# Editing a minibinder against an HTH domain-containing protein from Aquimarina

Target sequence: MNAALKQIRLIKRIDRLIRLKATGSPIEFASKLDISKATLHRTILAMKELDAPIIFDIKSNSYLYLNEVIFKFGFHANTSSDYNLDTKPRYKRKKIKKNIPVPKNETGMF

Starting minibinder: DAEVMRYVRQGRLPESEEGMERLRQYLAELIEKDPAYEELNQEANLMSAKEARKLRRKLFKSGLRAASMMVAFLLYQNFGEAN

This is the structural model for those sequences.
């Protein structure tokens, strides 16, 4: 497995354990992942550079995310909105591109 | 815990993982009992390593040894920076 894929797979494993609040201390977490503490810290720093809001929570003895995030990697099919009328934003695309909007349901937009 | 308090007075992290766990438990106790430590915990977790190093030193020089140690602990956990 090439180095880039190994790193991505490691990030996926780290992400899963952080979501479960099941990491423990750095040495415990590194042990679960079968890596060194140095590798763990480098990888967490890389995830933070990718905007992962990771902190260490002293009370629960675990890393956790400060807010909900999703790590997605790979090629994903585009999801179309069947909700749109024939003609979306009529004339000012900049404004209307946020429109998908709109409408109609506040929550269900892609 | 007399061993933890020695490290706190010295401004140095324990070298053993057992000592680190005892330090964590002590810091967790402070956070539960005192809103100022909870606020410090949250603020320090959001700092860069550079900012946290400055804060650790300022707190230690000011005699706030437990607060300095909390920042030092989070420097280690978040960035791997030991004594």
């Amino acid at each position: 497995m090439n180095a880039a894929l190994k790193q991505i797979r490691l990030i996926k494993r780290i992400d899963r354990l952080i979501r479960l609040k099941a990491t423990g201390s750095p040495i415990e977490f590194a042990s679960k992942l079968d890596i060194s503490k140095a590798t763990l810290h480098r990888t967490i720093l890389a995830m933070k550079e990718l905007d992962a809001p990771i902190i260490f929570d002293i009370k629960s003895n675990s890393y956790l995310y400060l807010n909900e995030v999703i790590f997605k990697f790979g090629f994903h099919a585009n999801t179309s909105s069947d909700y749109n009328l024939d003609t979306k934003p009529r004339y000012k695309r900049k404004k209307i591109k946020k429109n998908i909007p709109v409408p109609k349901n506040e929550t269900g937009m892609f | 815990d007399a061993e933890v308090m020695r490290y706190v007075r010295q401004g140095r992290l324990p070298e053993s993982e057992e000592g680190m766990e005892r330090l964590r438990q002590y810091l967790a106790e402070l956070i539960e009992k005192d809103p100022a430590y909870e606020e410090l915990n949250q603020e320090a977790n959001l700092m860069s390593a550079k900012e946290a190093r400055k804060l650790r030193r300022k707190l230690f020089k000011s005699g706030l040894r437990a607060a300095s140690m909390m920042v030092a602990f989070l420097l280690y956990q978040n960035f791997g920076e030991a004594n």

All structures and binding effects described here were predicted, and none were measured.

## p.Gln77Lys

The first design carried p.Gln77Lys in binder helix 5 and ranked lower than the starting sequence, which remained the parent sequence. Like glutamine, lysine lay against target Pro26 and Phe56 and made a backbone hydrogen bond to target Tyr63. However, the binder shifted, and the backbones of its residues 76 and 77 lost their bonds to target His41. A positive charge may have been poorly suited to the nonpolar proline and phenylalanine rings.

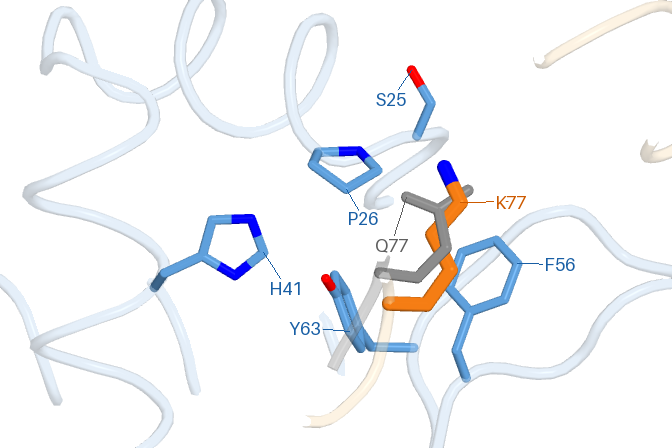
The p.Gln77Lys edit, with the old side chain in gray, the new one in orange, and target Ser25, Pro26, His41, Phe56 and Tyr63 in blue. Each close-up shows one of several predicted models, with close polar atoms joined by dashes; the text counts only contacts that most of the models share.

## p.Arg24Ala and p.Tyr76Val

Combining p.Arg24Ala in helix 2 with p.Tyr76Val in helix 5 made binding far less likely, by the model. Binder Arg24 had touched target Ile58 and Asn61 and hydrogen-bonded to the Ile58 backbone, while binder Tyr76 had bonded to target Lys37 and His41. Small nonpolar side chains cannot form hydrogen bonds, but the design could not be placed reliably on the target, and neither edit could be singled out.

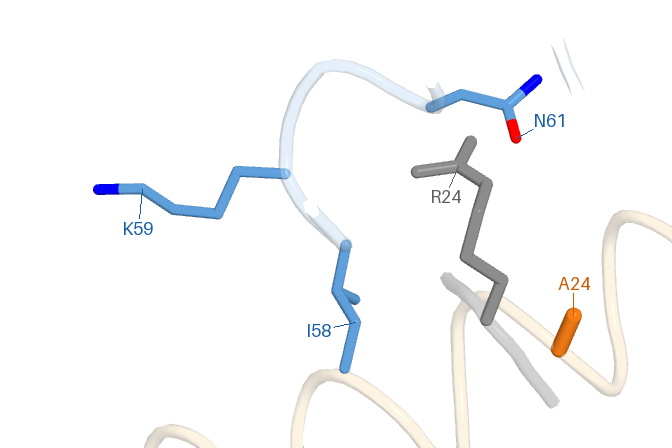
The p.Arg24Ala edit, overlaid on the parent pose beside target Ile58, Lys59 and Asn61.

## p.Gln10Lys

With p.Gln10Lys in helix 1, the design ranked about level with the parent sequence, and the edit was not kept. Neither side chain made lasting contact with the target, so the added charge probably had little to act on.

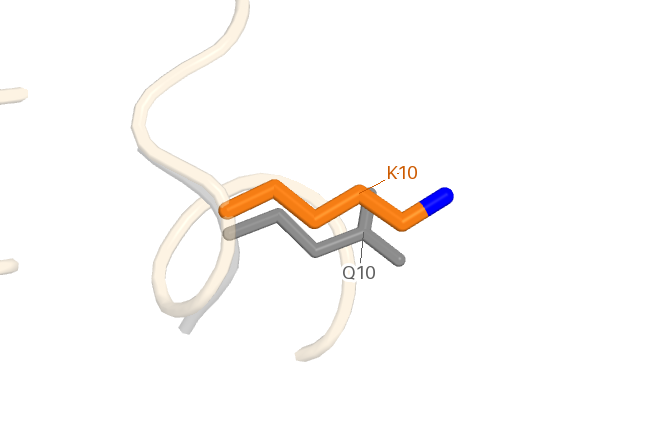
The p.Gln10Lys edit, with no target residue near enough to show.

## p.Gln77Phe

The edit p.Gln77Phe left the ranking essentially unchanged and was not adopted. The ring kept the contacts with target Pro26 and Phe56 and also reached Ser25. As the binder moved, its backbone bonds to target His41 disappeared, and its Arg24 traded packing against target Ile58 for contact with Phe56 and a hydrogen bond to Asn61. Position 77 apparently tolerated a nonpolar ring better than a positive charge.

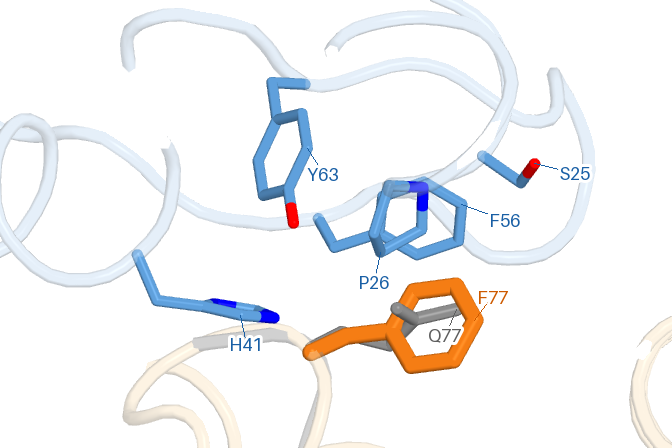
The p.Gln77Phe edit near target Ser25, Pro26 and Phe56, with the parent overlaid on the new pose.

## p.Arg24Lys

The design bearing p.Arg24Lys ranked far lower. No dependable binding arrangement emerged to replace the one in which arginine met target Ile58 and Asn61. Because lysine preserved the positive charge, the result suggested that arginine contributed something more, perhaps its longer reach or its flat guanidinium group, which can donate several hydrogen bonds.

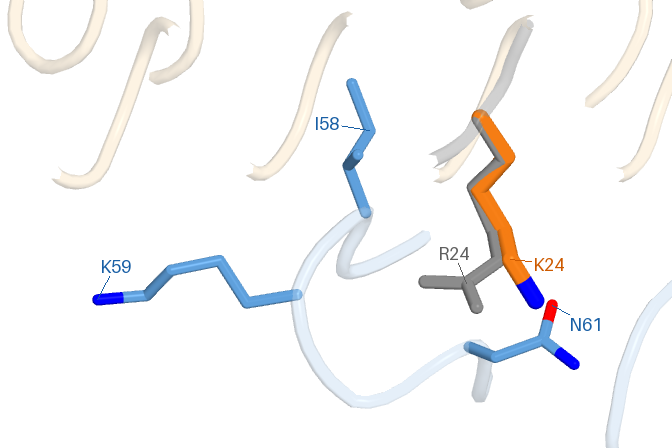
The p.Arg24Lys edit, overlaid on the parent pose beside target Ile58, Lys59 and Asn61.

## p.Phe73Tyr

By the model, p.Phe73Tyr in helix 5 made the design less likely to bind. Both rings rested against target Phe56 and Ile58, so the contacts did not explain the drop. One possibility was that tyrosine brought its hydroxyl into a nonpolar spot, where it gave up water without finding a new partner.

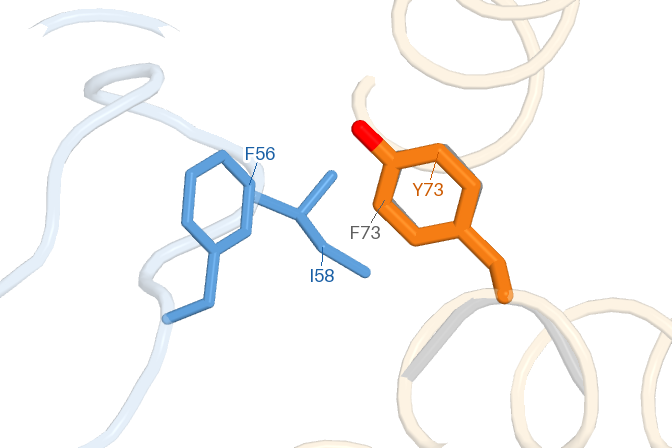
The p.Phe73Tyr edit against target Phe56 and Ile58, with the parent overlaid on the new pose.

## p.Glu21Tyr and p.Tyr76Leu

Together, p.Glu21Tyr in helix 2 and p.Tyr76Leu ranked about the same as the parent sequence, and neither was retained. Binder Glu21 had only grazed target Asn61, and tyrosine found no stable partner there. Binder Leu76 lost the bonds to target Lys37 and His41, merely brushing the latter. In the altered pose, binder Met5 and Val8 reached target Met109, and binder Arg24 bonded to target Asn61, which may have offset those losses.

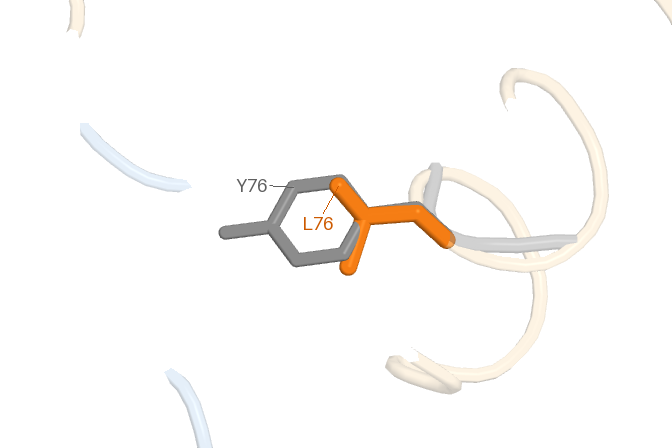
The p.Tyr76Leu edit, with the parent overlaid on the new pose and no target residue near enough to show.

## p.Ile31Trp

Introducing p.Ile31Trp into helix 2 lowered the ranking. Isoleucine had contacted both target Ile58 and Lys59, whereas tryptophan met only Lys59, and binder Ala28 lost its own contact with that lysine. The bulky ring may have forced the accompanying change in pose. New contacts from binder Met5, Val8 and Arg9 to target Phe110 did not make up the difference.

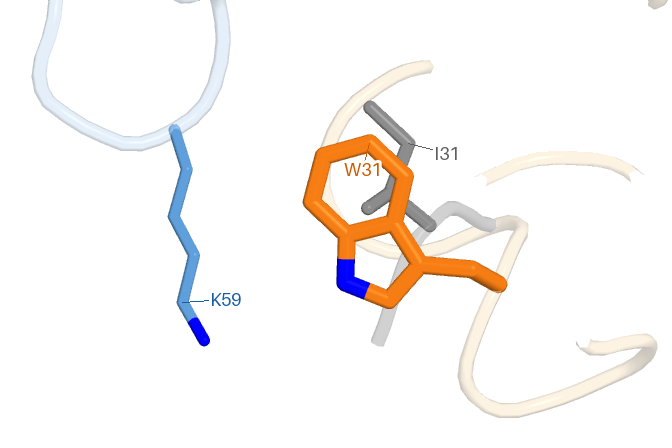
The p.Ile31Trp edit beside target Lys59, with the parent overlaid on the new pose.

## p.Phe73Leu and p.Asn78Tyr

A design with p.Phe73Leu and p.Asn78Tyr, both in helix 5, was less likely to bind, by the model. Binder Leu73 still met target Ile58 but no longer reached Phe56. Binder Tyr78 lay against target Lys48, Ile54 and Ile55, bonding to Lys48 and the Ile54 backbone. Meanwhile the pose moved, and the hydrogen bonds from binder Asn45 and Asn78 to the target Phe56 backbone were lost, as was that from binder Tyr76 to target His41.

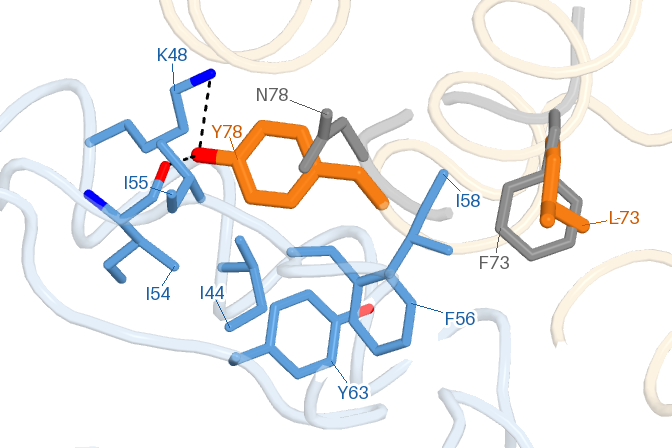
The p.Phe73Leu and p.Asn78Tyr edits among target Lys48, Ile54, Ile55, Phe56 and Ile58.

## p.Asn78Tyr

On its own, p.Asn78Tyr also ranked lower than the parent sequence. Asparagine had bonded to the target Phe56 backbone. Tyrosine did so too, added bonds to the backbones of target Ile54 and Ile55, and pressed against both isoleucines and Lys48. Yet the binder shifted, and its Tyr76 lost the backbone bond to target His41. Making room for the ring may have cost more than the added contacts returned.

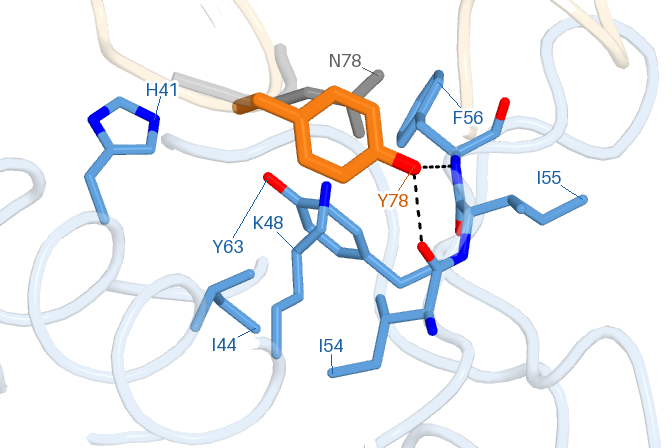
The p.Asn78Tyr edit near target His41, Lys48, Ile54, Ile55 and Phe56.

## p.Phe73Val

After p.Phe73Val, the model rated binding far less likely. The short valine lost target Phe56 and scarcely reached Ile58, and a new bond from binder Arg24 to target Asn61 did not compensate. Alongside the tyrosine and leucine designs, this suggested that position 73 needed both the size of a ring and a wholly nonpolar side chain.

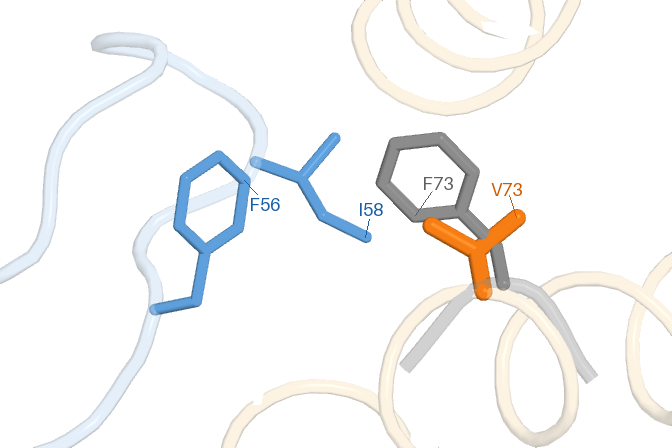
The p.Phe73Val edit beside target Phe56 and Ile58.

## p.Ala36Lys and p.Leu46Gln

The helix 3 pair p.Ala36Lys and p.Leu46Gln ranked higher, and this design became the parent sequence. Binder Leu46 had only skimmed target Leu66, whereas glutamine settled against it in a shifted pose. Position 36 had no persistent target contact before or after. The closer fit at position 46 was a plausible cause, but neither edit was tried alone.

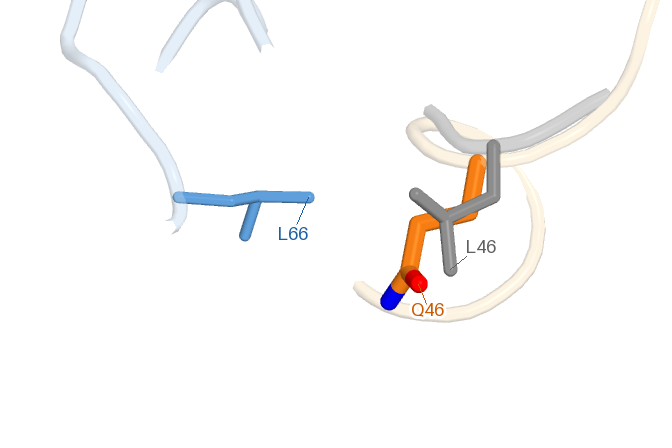
The p.Leu46Gln edit beside target Leu66.

## p.Gln10Lys and p.Arg65Pro

Adding p.Gln10Lys and p.Arg65Pro made the design more likely to bind, by the model, and both were carried forward. Neither position consistently touched the target, so contacts offered no explanation. The lysine edit had been neutral in the earlier parent sequence, hinting that proline, which restricts the backbone, might have helped to set the position of helix 5. Its effect was not isolated, however.

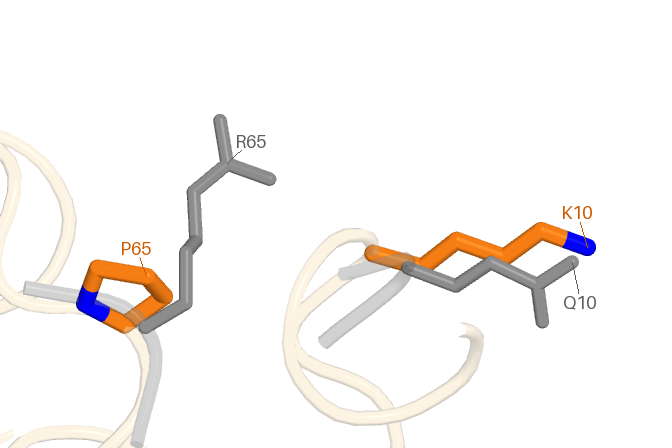
The p.Gln10Lys and p.Arg65Pro edits, with no target residue near enough to show.

## p.Gln46Phe

The edit p.Gln46Phe ranked below the new parent sequence, so glutamine stayed. Phenylalanine retained contact with target Leu66 and extended to Pro53 and Ile55, while binder Leu74 gained contact with target Phe56. These gains did not account for the result. Since glutamine had also replaced leucine in a higher-ranking design, a polar side chain may simply have suited this site better.

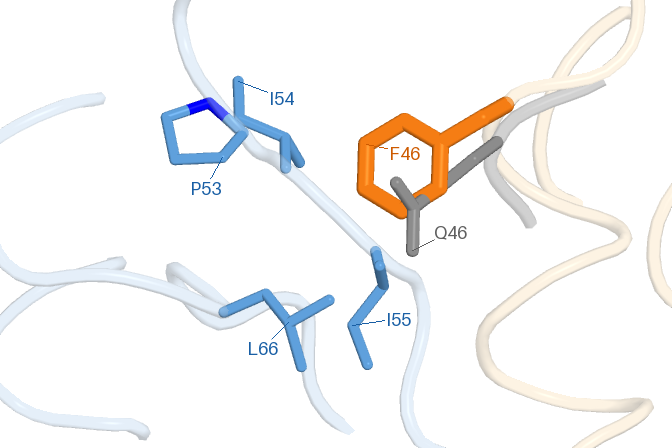
The p.Gln46Phe edit near target Pro53, Ile54, Ile55 and Leu66, with the parent overlaid on the new pose.

## p.Arg24Gln and p.Gln77Leu

Pairing p.Arg24Gln with p.Gln77Leu gave a lower-ranking design. In the parent sequence, binder Arg24 by now lay against target Phe56, Ile58 and Asn61 and bonded to the latter two. Glutamine kept only the bond to the Ile58 backbone and the packing against Asn61. Binder Leu77 preserved the contacts of Gln77.

Elsewhere, binder Leu27, Ala28 and Phe73 parted from target Ile58, Lys59 and Phe56, respectively. Binder Tyr76 gained contact with target Pro26, but binder Glu21 came near the like charge of target Glu28. The losses pointed toward position 24, although the two edits were not separated.

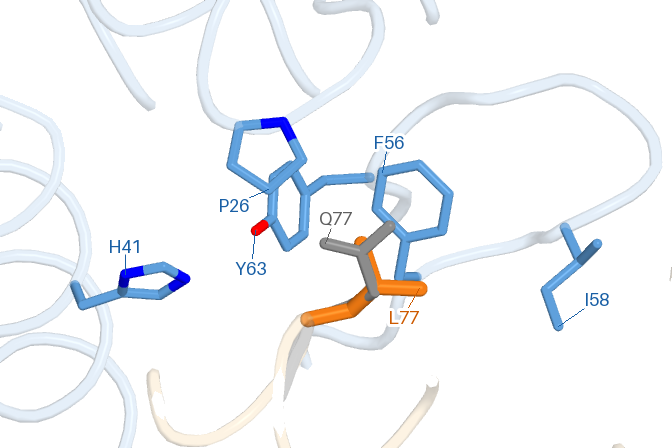
The p.Gln77Leu edit among target Pro26, His41, Phe56, Ile58 and Tyr63.

## p.Gln77Met

With p.Gln77Met, the design ranked higher and became the parent sequence. Methionine had the same partners as glutamine, resting on target Pro26 and Phe56 with a backbone bond to target Tyr63. Its flexible, nonpolar chain probably matched those rings better than an amide did. The backbone bond from binder Tyr76 to target His41 disappeared here too, so its loss was unlikely to be the whole reason for earlier declines.

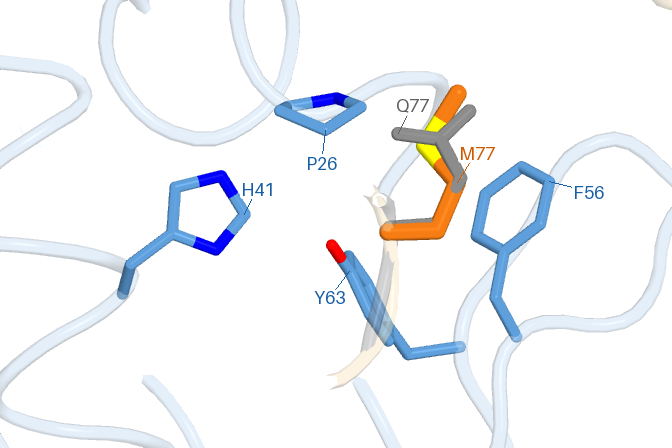
The p.Gln77Met edit among target Pro26, His41, Phe56 and Tyr63.

## p.Arg24Leu and p.Leu27Ala

The helix 2 edits p.Arg24Leu and p.Leu27Ala left the design far less likely to bind, by the model. Binder Leu24 still touched target Phe56, Ile58 and Asn61 but made neither of arginine's hydrogen bonds. Binder Ala27 stayed against target Ile58 with a smaller surface, and binder Ala28 lost target Lys59. The missing bonds fitted the other results at position 24, though thinner packing at position 27 could also have contributed.

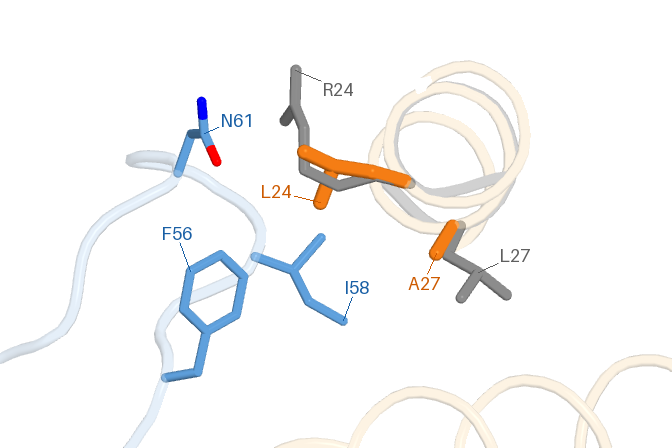
The p.Arg24Leu and p.Leu27Ala edits near target Phe56, Ile58 and Asn61, with the parent overlaid on the new pose.

## p.Phe73Met and p.Leu74Arg

The design carrying p.Phe73Met and p.Leu74Arg ranked far lower. Binder Met73 kept target Ile58 but lost Phe56, and binder Arg74 found no stable partner where leucine had met Ile58. The binder moved, separating its Ala28 from target Lys59 and its Gln46 from target Leu66, while its Tyr76 exchanged the bond to target Lys37 for contact with Phe56. Removing a ring and placing a charge next to it probably disrupted the nonpolar center of the interface.

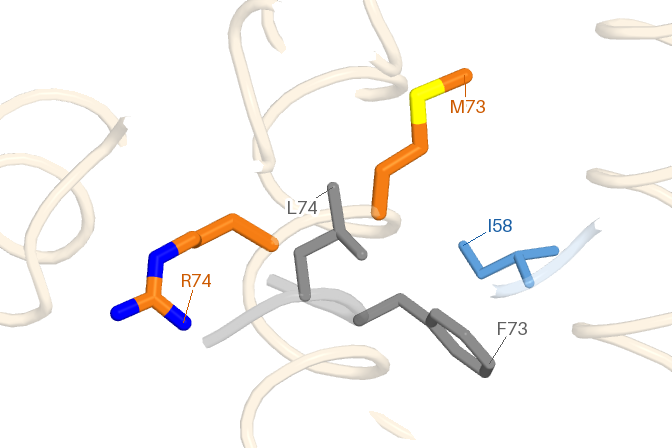
The p.Phe73Met and p.Leu74Arg edits beside target Ile58, with the parent overlaid on the new pose.

## The final design

The best design carried p.Gln10Lys, p.Ala36Lys, p.Leu46Gln, p.Arg65Pro and p.Gln77Met. It ranked far higher than the starting sequence, and its interface was predicted with confidence.

Final sequence: DAEVMRYVRKGRLPESEEGMERLRQYLAELIEKDPKYEELNQEANQMSAKEARKLRRKLFKSGLPAASMMVAFLLYMNFGEAN

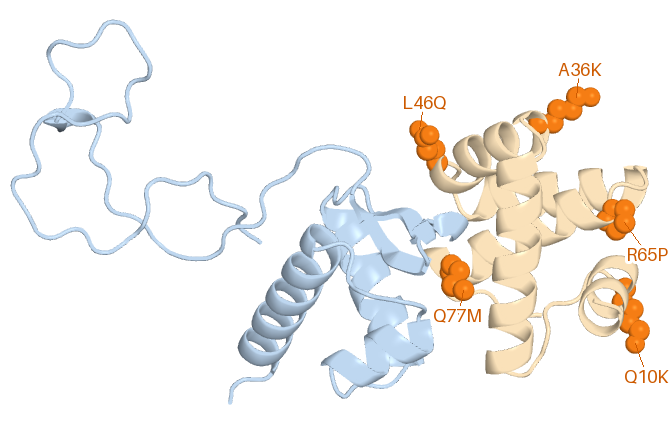
The final complex, with the target in pale blue, the binder in pale orange, and the side chains changed from the start as orange spheres.

## What the predictions favored against this target

The predictions favored a nonpolar cluster around target Phe56 and Ile58, supplied by binder Leu27, Ile31, Phe73 and Leu74. Phenylalanine fared best at position 73, and methionine at position 77, where it lay against target Pro26 and Phe56. Binder position 24 called for arginine, which combined packing with hydrogen bonds to target Asn61 and the Ile58 backbone. Every design that replaced it ranked lower.

Around this center, the favored design held the target Phe56 backbone through the small amides of binder Asn45 and Asn78. Binder Gln46 met target Leu66, binder Phe79 met target Leu45, and binder Glu17 formed a salt bridge with target Lys37, although positions 17, 45 and 79 were never varied. Binder Tyr76 also bonded to Lys37 but appeared more replaceable.

The predictions argued against shrinking binder residue 73 or giving it a hydroxyl, and against positive charge at position 77 and possibly 74. They also disfavored the aromatic side chains tried at positions 31, 46 and 78, each of which brought new contacts yet lowered the predicted likelihood of binding.